User: The target is a dinitrogenase iron-molybdenum cofactor biosynthesis domain-containing protein from Methanomicrobiales, or possibly one domain of it: MIVCITAQGATIDAKVEERFGRAPYFIIADSETRSFESIANPYIDGSGGVGRKAAQLIIDHGAGVLICGLLGGNAKSVLDTAGIAQYVYHGGGTVRAALDAFRNNALDQVS

The starting design is this antibody Fv: VH: EVQLLESGGGLVQPGGSLRLSCAASGFTFDDSLLAWVRQAPGKGLEWVSLLWVITDVIYYADSVKGRFTISRDNSKNTLFLQMNRLRVEDTAVYFCVRSYLLQRQAFDLWGRGTLVTVSS VL: DIQMTQSPSTLSASVGDRVTMTCRASQTIWQMLAWYQQKPGKAPKLLIYQASKLESGIPSRFSGSGSGTEFTLTISSLQPDDVATYYCQQSKKGHTFGLGTKVEIK

Computed backbone of the complex, before any changes:
């Protein structure tokens, strides 16, 4: 399953970023193999529509699941339309920890 | 009936310009990925430009960047492709295409195409 | 960008044969692959999306499989109506098409 995790840095060992639309990085990972790619967020300093644009970006990169802390209404609208499963991670840990929690069914699905 | 209909193709000299139009009927653009895909005579398919309607994010193939501009008019339910500084290698049938479900990113609706010929 | 290599370029088979063709990506595209059928003088038609999901209205003799870099389109029993060129298309980075596999009947 292809999972997007919002991240403060470009690796699986970076901390999870709480915010979605202005996250510095999106980590796109295969939850089975743990292989990953990182995407620097081109919209981080945008003046408007950043949540919607970030949602479209992760859809472009094949995400079927999003793990983040906070999700704005505009981003949620795009993700719901695309059928992206949405999970919340509050653990203050790394992308690796969040991905492991997802694999173990330890995250609350919020949509 | 759900369909896309292209127009505006024709014969043009190298360096010239054309504007293609694509009229949609039976649906609105709202949540669509819209695109232009071209096919040179006897060749395969090549994507040209994409427009994510929900965000207005646009992509261009490297071969057309700076020369082609994709746009739309929601009030007319119409997609456009402005083609400037045309080259002989731009000769192709140009298809207007749609992806209905954004997650699929596959073109489930194709127009019948409009021929653009760039020749002296 | 991601290059798509289709093989074979031409495939001849008899009516009723099981036909397979392949599409290889130059880097992983996970499952972000579609298959299209195109008959001469017509626009392409979507057959398969997300590597293995059958488009509505497409006969069940068509199936897709694969993930990562290697993908297969299978026609379980070739029919005369299946004479066409088949294209794969990746959507992970841009929207690159393969060069096509032309299917003919012997």
């Amino acid at each position: 399953m292809i999972v997007c995790i919002t991240a403060q840095g470009a690796t699986i060992d970076a901390k999870v970023e709480e915010r979605f639309g202005r996250a510095p990085y999106f980590i796109i990972a295969d939850s089975e193999t743990r292989s990953f790619e990182s995407i620097a967020n081109p919209y981080i300093d945008g003046s408007g529509g950043v949540g919607r644009k970030a949602a479209q970006l992760i859809i472009d990169h094949g995400a079927g699941v999003l793990i983040c802390g906070l999700l704005g209404g505009n981003a949620k609208s795009v993700l719901d339309t695309a059928g992206i499963a949405q999970y919340v991670y509050h653990g203050g840990g790394t992308v690796r920890a969040a991905l492991d929690a997802f694999r173990n069914n330890a995250l609350d699905q919020v949509s | 009936e759900v369909q896309l209909l292209e127009s505006g193709g024709g014969l043009v000299q190298p360096g010239g310009s054309l504007r293609l139009s694509c009229a949609a009927s039976g649906f609105t653009f709202d949540d669509s990925l819209l695109a232009w895909v071209r096919q040179a005579p006897g060749k395969g398919l090549e994507w040209v430009s994409l427009l994510w309607v929900i965000t207005d994010v646009i992509y261009y193939a490297d071969s057309v960047k700076g020369r082609f501009t994709i746009s739309r008019d929601n009030s007319k339910n119409t997609l456009f492709l402005q083609m400037n500084r045309l080259r002989v290698e731009d000769t192709a049938v140009y298809f207007c295409v749609r992806s209905y479900l954004l997650q699929r990113q596959a073109f489930d609706l194709w127009g019948r195409g409009t021929l653009v010929t760039v020749s002296s | 960008d991601i290059q798509m290599t289709q093989s074979p370029s031409t495939l001849s088979a008899s009516v009723g044969d099981r036909v397979t063709m392949t599409c290889r990506a130059s880097q992983t595209i996970w499952q972000m692959l579609a298959w299209y059928q195109q008959k001469p003088g017509k626009a392409p038609k979507l057959l398969i999306y997300q590597a293995s999901k059958l488009e509505s209205g497409i006969p069940s003799r068509f199936s897709g499989s694969g993930s990562g870099t290697e993908f297969t389109l299978t026609i379980s029993s070739l029919q005369p109506d299946d004479v066409a060129t088949y294209y794969c298309q990746q959507s992970k980075k841009g929207h690159t098409f393969g060069l096509g596999t032309k299917v003919e009947i012997k």

How does it sit on the target?

Advisor: The structures and effects on binding described here all come from computation, with no experiment behind them. H: and L: mark the antibody's heavy and light chains, unprefixed residues are the target's, and numbering is sequential along each chain.

CDR-H2 lies along a target helix. H:Trp52 rests on Gln56, Ile59 and Asp60, and both it and H:Tyr59 hydrogen-bond to Asp60. H:Ile54 touches Val78 and makes a backbone hydrogen bond to Arg52, H:Thr55 meets Arg52 and Gln56, and H:Val57 meets Gln56. From the other heavy-chain loops, H:Asp31 touches Thr81 and H:Gln105 bonds to the Ile59 backbone.

In the light chain, L:Trp30 covers Ile2, Ile28 and Glu37, L:Met32 lies against His61 and Gly62, and L:Lys92 forms a salt bridge with Glu37. This design is the first template, meaning the best so far, on which each variant is built and against which it is compared.

User: What does H:p.Val57Asp do?

Advisor: It gives a much poorer predicted binder. Valine lies against Gln56, and with aspartate the complex cannot be placed confidently. In this pose, a charge may be costly where a nonpolar group covers the helix.

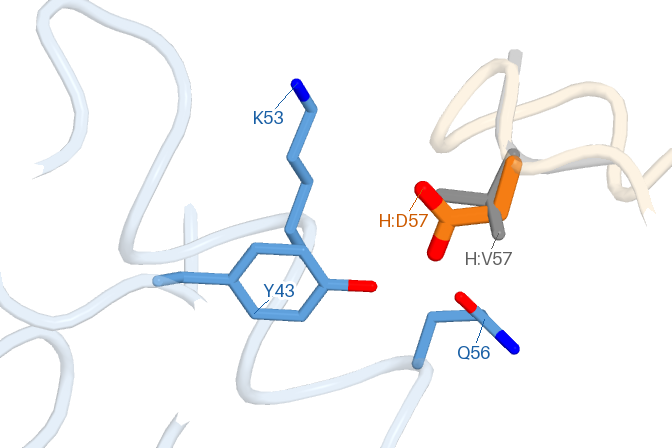
H:p.Val57Asp overlaid on the template's pose near Tyr43, Lys53 and Gln56, with the old side chain gray, the new one orange and target residues blue. The close-ups each come from a single predicted structure, whose polar contacts are dashed; the text follows the consensus of the predictions, so the two can differ.

User: And H:p.Gln105Asn, in CDR-H3?

Advisor: This is expected to hurt badly. Glutamine reaches the Ile59 backbone, whereas the variant has no reliable pose. Asparagine keeps the amide but is one carbon shorter, perhaps too short for that bond.

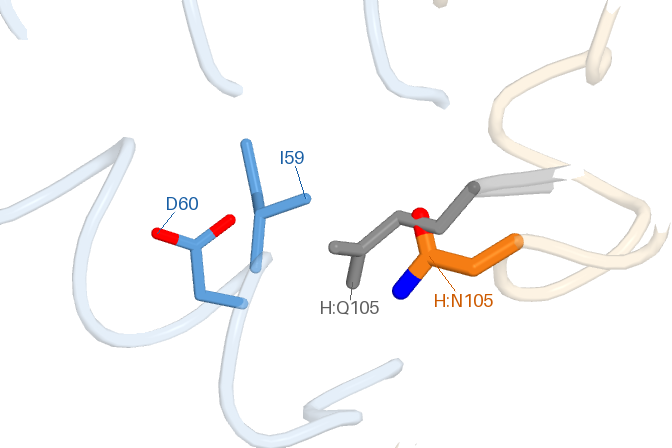
H:p.Gln105Asn beside Ile59 and Asp60.

User: How does H:p.Tyr59Val fare?

Advisor: It is a far poorer predicted binder. Tyrosine hydrogen-bonds to Asp60, and valine has neither its reach nor its hydroxyl. Losing that bond may explain why the variant's placement is uncertain.

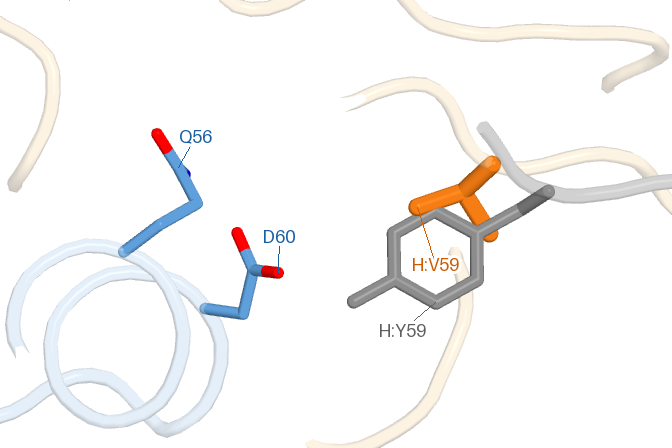
H:p.Tyr59Val with Gln56 and Asp60.

User: What about H:p.Trp52Ser?

Advisor: This variant is a better predicted binder and becomes the template. Tryptophan's broad contact with Gln56, Ile59 and Asp60 gives way to a serine hydrogen bond with Gln56, and the pose shifts. H:Thr55 now also bonds to Gln56 and touches Val78, while H:Val57 meets Lys53. H:Asp31 leaves Thr81, and H:Gln105 loses its bond to the Ile59 backbone. Removing the bulky ring may let the loop settle more comfortably on the helix.

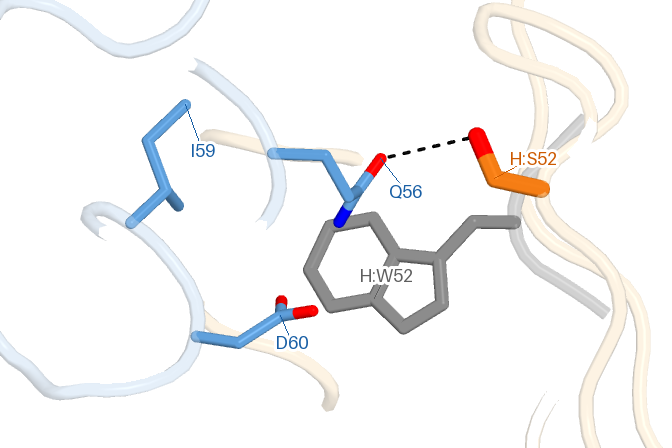
H:p.Trp52Ser against Gln56, Ile59 and Asp60.

User: In the light chain, what comes of L:p.Lys92Thr?

Advisor: The mutation is expected to hurt greatly. This CDR-L3 lysine pairs with Glu37 on a target strand, a salt bridge that short, neutral threonine cannot make. No dependable pose emerges, suggesting that the charge pair helps position the light chain.

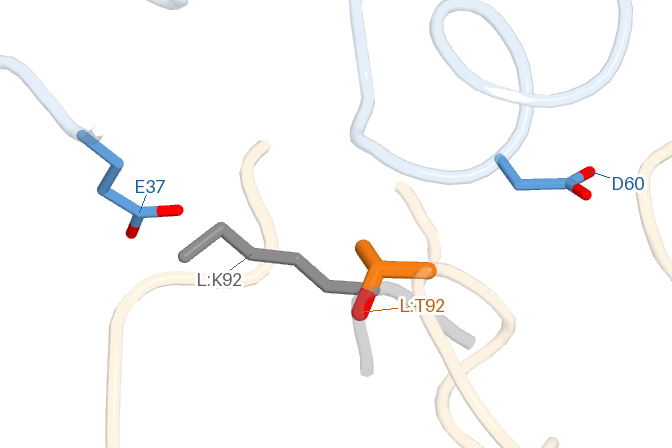
L:p.Lys92Thr superimposed on the template's pose, with Glu37 and Asp60.

User: What happens with H:p.Ile54Tyr?

Advisor: The result is a much poorer predicted binder. Isoleucine makes a backbone hydrogen bond to Arg52, and with tyrosine the binding arrangement is unresolved. Any residue supplies a backbone, so the ring's size or shape is the likelier problem.

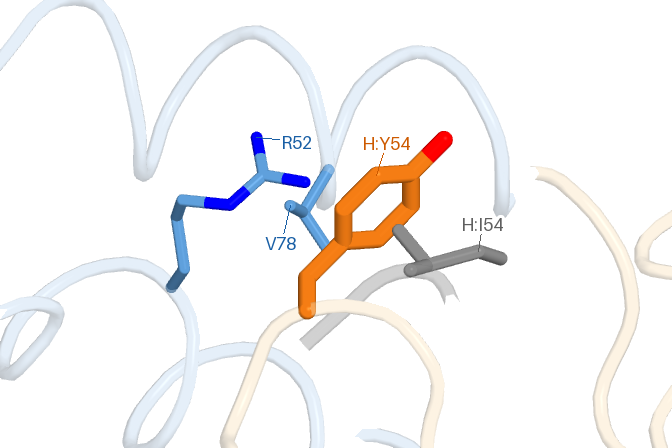
H:p.Ile54Tyr laid onto the template's pose near Arg52 and Val78.

User: What does H:p.Gln105Asn do now that H:Ser52 is present?

Advisor: Here it is expected to help, and it is carried forward. In the shifted pose, glutamine hydrogen-bonds to Asp60, and asparagine keeps that bond. H:Asp31 gains a salt bridge with Arg52, and H:Ile54 settles against Arg52 and Lys53. Lost are the bond from H:Ser52 to Gln56, the H:Ile54 backbone bond and the H:Thr55 contact with Arg52. The reversal probably reflects the changed partner: a shorter amide can serve Asp60 even if it cannot reach the Ile59 backbone.

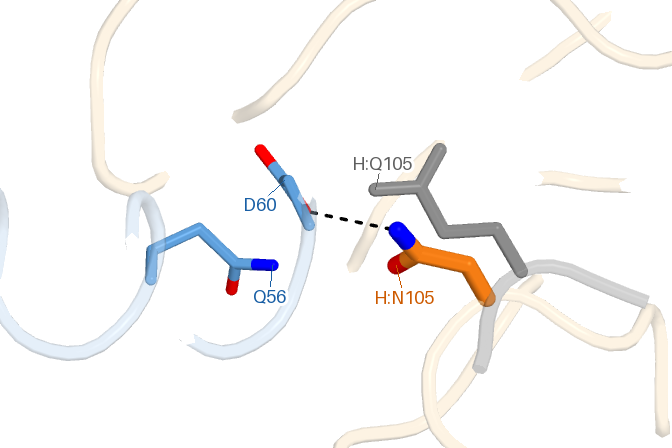
H:p.Gln105Asn with Gln56 and Asp60.

User: How about H:p.Leu101Phe?

Advisor: That makes a far poorer predicted binder. This CDR-H3 leucine nestles against Val78, Thr81 and Ala82, a largely nonpolar helical patch. Phenylalanine is hydrophobic too, but yields no trustworthy pose, possibly because its rigid ring does not fit.

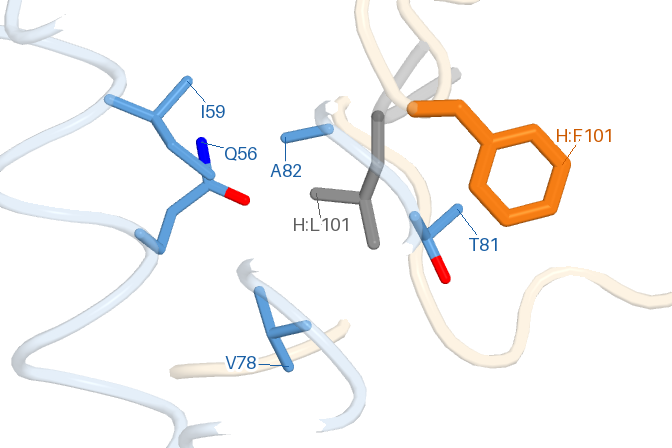
H:p.Leu101Phe overlaid on the template's pose amid Gln56, Ile59, Val78, Thr81 and Ala82.

User: And H:p.Val57Asp on the current template?

Advisor: This time it gives a better predicted binder, which becomes the template. Valine now only grazes Tyr43, in a target loop, whereas aspartate hydrogen-bonds to it. In the starting design this position lay against Gln56, so the intervening mutations seem to have given the carboxylate a suitable partner.

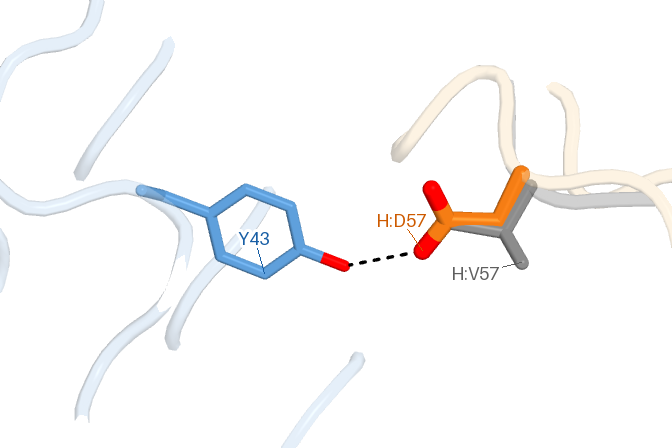
H:p.Val57Asp next to Tyr43.

User: What is the effect of H:p.Tyr100Ser + H:p.Leu102Ile?

Advisor: Together they are expected to help, and both join the template. Tyrosine lies against Thr81, while serine makes no lasting target contact. Leucine brushes Thr81 and Ala82, and isoleucine brushes only Thr81. These contacts do not explain the gain, and neither mutation can be credited alone.

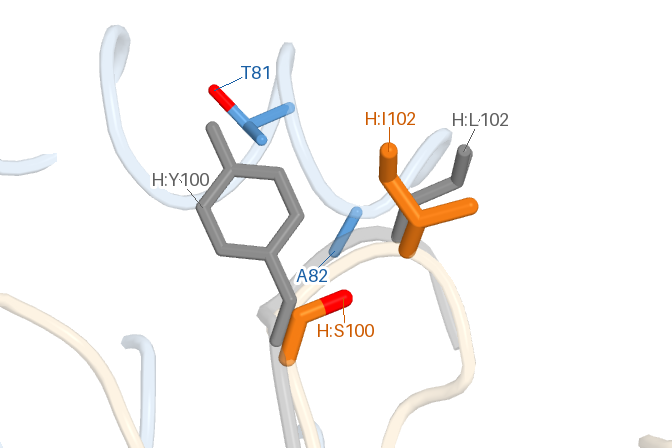
H:p.Tyr100Ser + H:p.Leu102Ile near Thr81 and Ala82.

User: What about H:p.Arg104Val?

Advisor: The variant is a poorer predicted binder. Arginine lies along Ile59 and hydrogen-bonds to the backbones of Ala63 and Ala82, while valine merely rests on Ala82. H:Asn105 also switches its bond from Asp60 to the Ile59 backbone. Arginine's length and multiple hydrogen-bond donors appear suited to bridging separate target segments.

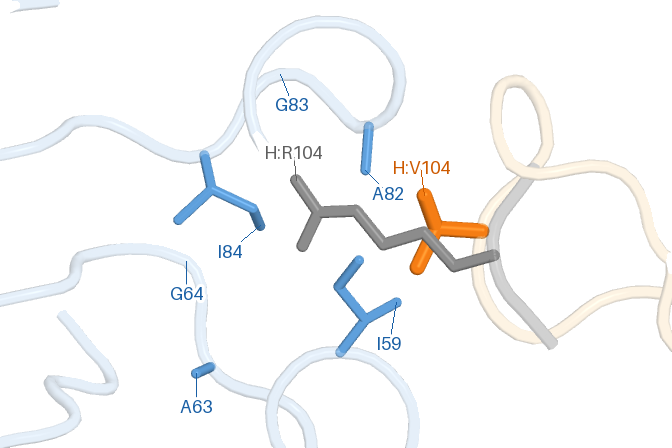
H:p.Arg104Val among Ile59, Ala63, Gly64, Ala82, Gly83 and Ile84.

User: How does H:p.Leu101Trp turn out?

Advisor: It is expected to hurt severely. Leucine's fit against Val78, Thr81 and Ala82 gives way to a complex with no clear placement. As with phenylalanine, the patch seems to lack room for an aromatic ring.

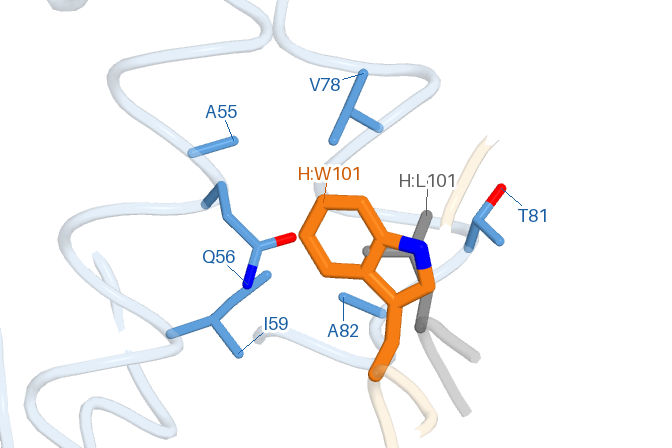
H:p.Leu101Trp superimposed on the template's pose near Ile59, Val78, Thr81 and Ala82.

User: And H:p.Ile54Tyr + L:p.Ser91Ile?

Advisor: The pair makes a much poorer predicted binder. Isoleucine at H:54 contacts Arg52, Lys53, Gln56 and Val78, and tyrosine loses Lys53. Either residue at L:91 only skims Asp60, and H:Asn105 gains a bond to Gln56. Tyrosine is the natural suspect given its earlier result alone, though the light-chain mutation may contribute.

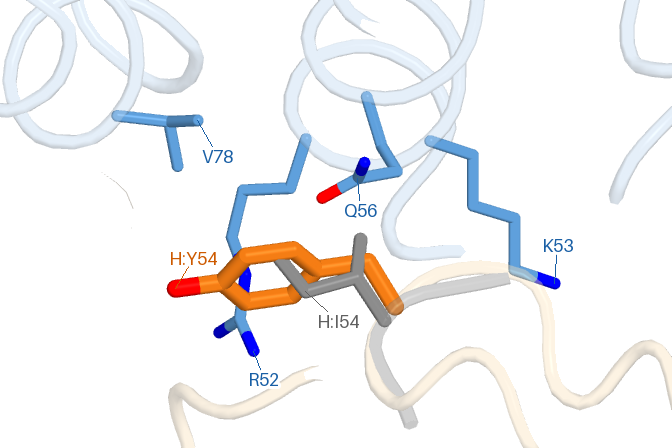
H:p.Ile54Tyr with Arg52, Lys53, Gln56 and Val78.

User: What does H:p.Ser52Asp + H:p.Ile54Leu do?

Advisor: It is expected to hurt a great deal. In the template, serine lightly touches Gln56 and isoleucine spans Arg52, Lys53, Gln56 and Val78, but the variant cannot be positioned with confidence. Aspartate might be repelled by nearby Asp60, or leucine's different branching might spoil the fit. The effects cannot be separated.

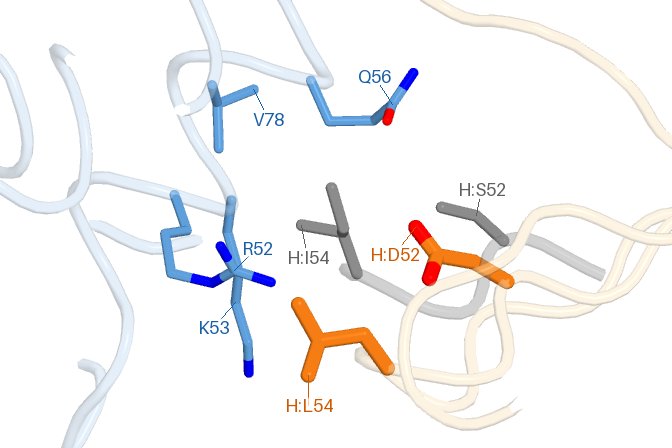
H:p.Ser52Asp + H:p.Ile54Leu laid onto the template's pose beside Arg52, Lys53, Gln56 and Val78.

User: What about the reversion H:p.Asp57Val?

Advisor: It yields a poorer predicted binder. The hydrogen bond to Tyr43 dwindles to a glancing touch, supporting the idea that this pose favors a hydrogen-bond acceptor here.

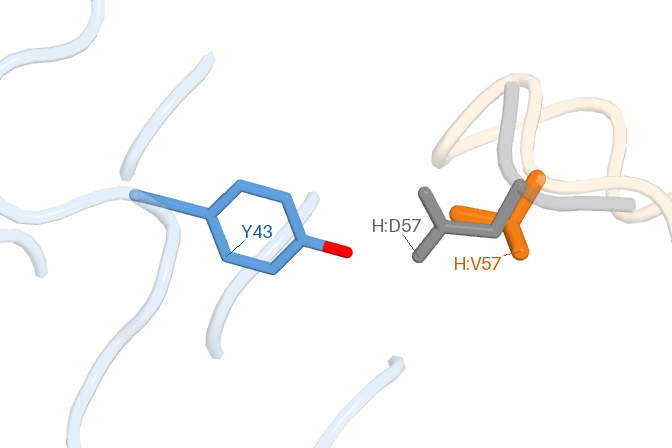
H:p.Asp57Val beside Tyr43.

User: And L:p.Gln31Asp, in CDR-L1?

Advisor: This mutation is expected to hurt. Glutamine hydrogen-bonds to the Gly62 backbone, whereas aspartate holds no persistent contact. It is shorter and lacks a side-chain donor, either of which could cost the bond.

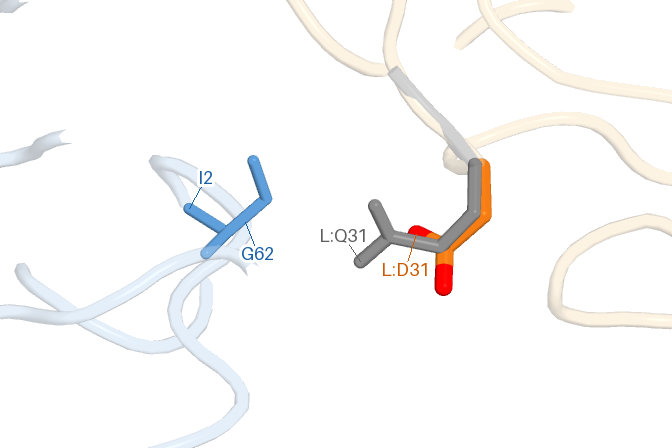
L:p.Gln31Asp near Ile2 and Gly62.

User: How does H:p.Ser52Asn + H:p.Ile54Leu compare with the template?

Advisor: It is a far poorer predicted binder. Serine grazes Gln56, and asparagine grazes both Gln56 and Asp60. Leucine keeps isoleucine's contacts with Arg52 and Lys53 but loses Gln56 and Val78. With no new charge involved, shape seems the likelier cause. Leucine is common to this pair and the one with H:Asp52, but both also enlarge H:Ser52, so the blame stays uncertain.

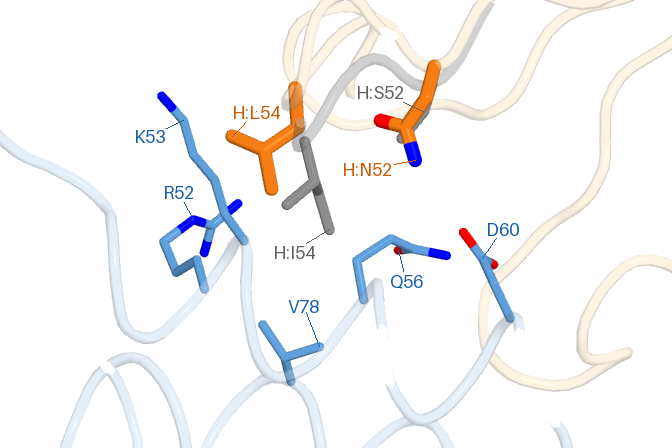
H:p.Ser52Asn + H:p.Ile54Leu with Arg52, Lys53, Gln56, Asp60 and Val78.

User: What comes of L:p.Trp30Phe + L:p.Met32Tyr?

Advisor: They are expected to hurt heavily. Tryptophan covers Ile2, Ile28 and Glu37, methionine lies against His61 and Gly62, and the variant has no convincing pose. Phenylalanine may cover too little of the strands, or tyrosine may be too bulky and rigid for methionine's place. Either or both could be responsible.

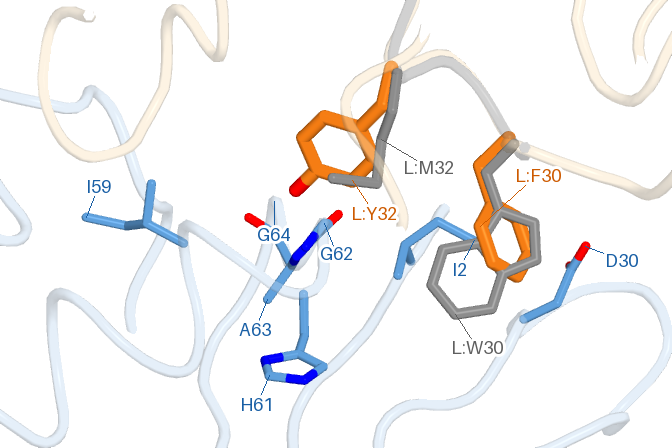
L:p.Trp30Phe + L:p.Met32Tyr overlaid on the template's pose near Ile2, Ile59, His61 and Gly62.

User: Which design comes out best overall?

Advisor: The best carries H:p.Trp52Ser + H:p.Val57Asp + H:p.Tyr100Ser + H:p.Leu102Ile + H:p.Gln105Asn. It is a far better predicted binder than the starting design, with a confidently modelled interface.

Its sequence is: VH: EVQLLESGGGLVQPGGSLRLSCAASGFTFDDSLLAWVRQAPGKGLEWVSLLSVITDDIYYADSVKGRFTISRDNSKNTLFLQMNRLRVEDTAVYFCVRSSLIQRNAFDLWGRGTLVTVSS VL: DIQMTQSPSTLSASVGDRVTMTCRASQTIWQMLAWYQQKPGKAPKLLIYQASKLESGIPSRFSGSGSGTEFTLTISSLQPDDVATYYCQQSKKGHTFGLGTKVEIK

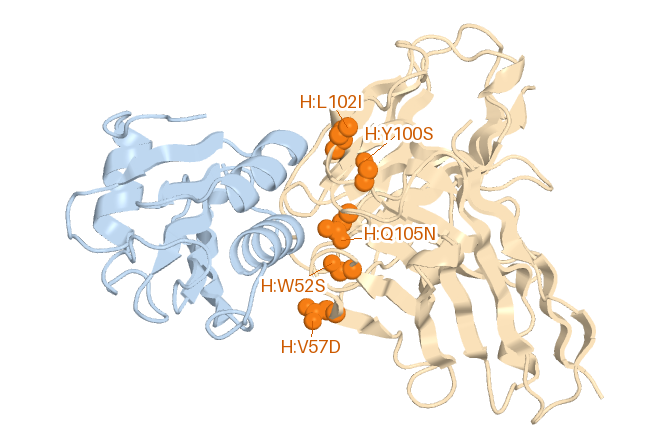
The whole final complex, with the target pale blue, the binder pale orange and side chains that differ from the start as orange spheres.

User: So what does this target want from a binder?

Advisor: The predictions favor nonpolar side chains of the right shape on its helices: isoleucine at H:54 across Arg52, Lys53, Gln56 and Val78, and leucine at H:101 on Val78, Thr81 and Ala82. H:Thr55 adds contact with Tyr43, Lys53 and Gln56, and a small serine at H:52 appears to let that loop settle. The light chain contributes L:Trp30 over the strands and L:Met32 at the helix end, though these are varied only together.

Around this packing, the models favor well-matched polar partners. H:Asp31 pairs with Arg52 and L:Lys92 with Glu37, while H:Asp57 bonds to Tyr43 and H:Asn105 to Asp60. The long side chains of H:Arg104 and L:Gln31 reach the target's backbone. H:Ser100 and H:Ile102 are favored as a pair, for reasons the contacts leave open.

The predictions argue against aromatic rings at H:101, tyrosine at H:54, and leucine at H:54 combined with a larger residue at H:52. They also disfavor replacing H:Arg104, L:Gln31, L:Lys92 or, at least in the starting pose, H:Tyr59 with short side chains that cannot keep their bonds. These preferences depend on context: H:Asp57 and H:Asn105 are each expected to hurt in the starting design and to help only in templates with the shifted pose.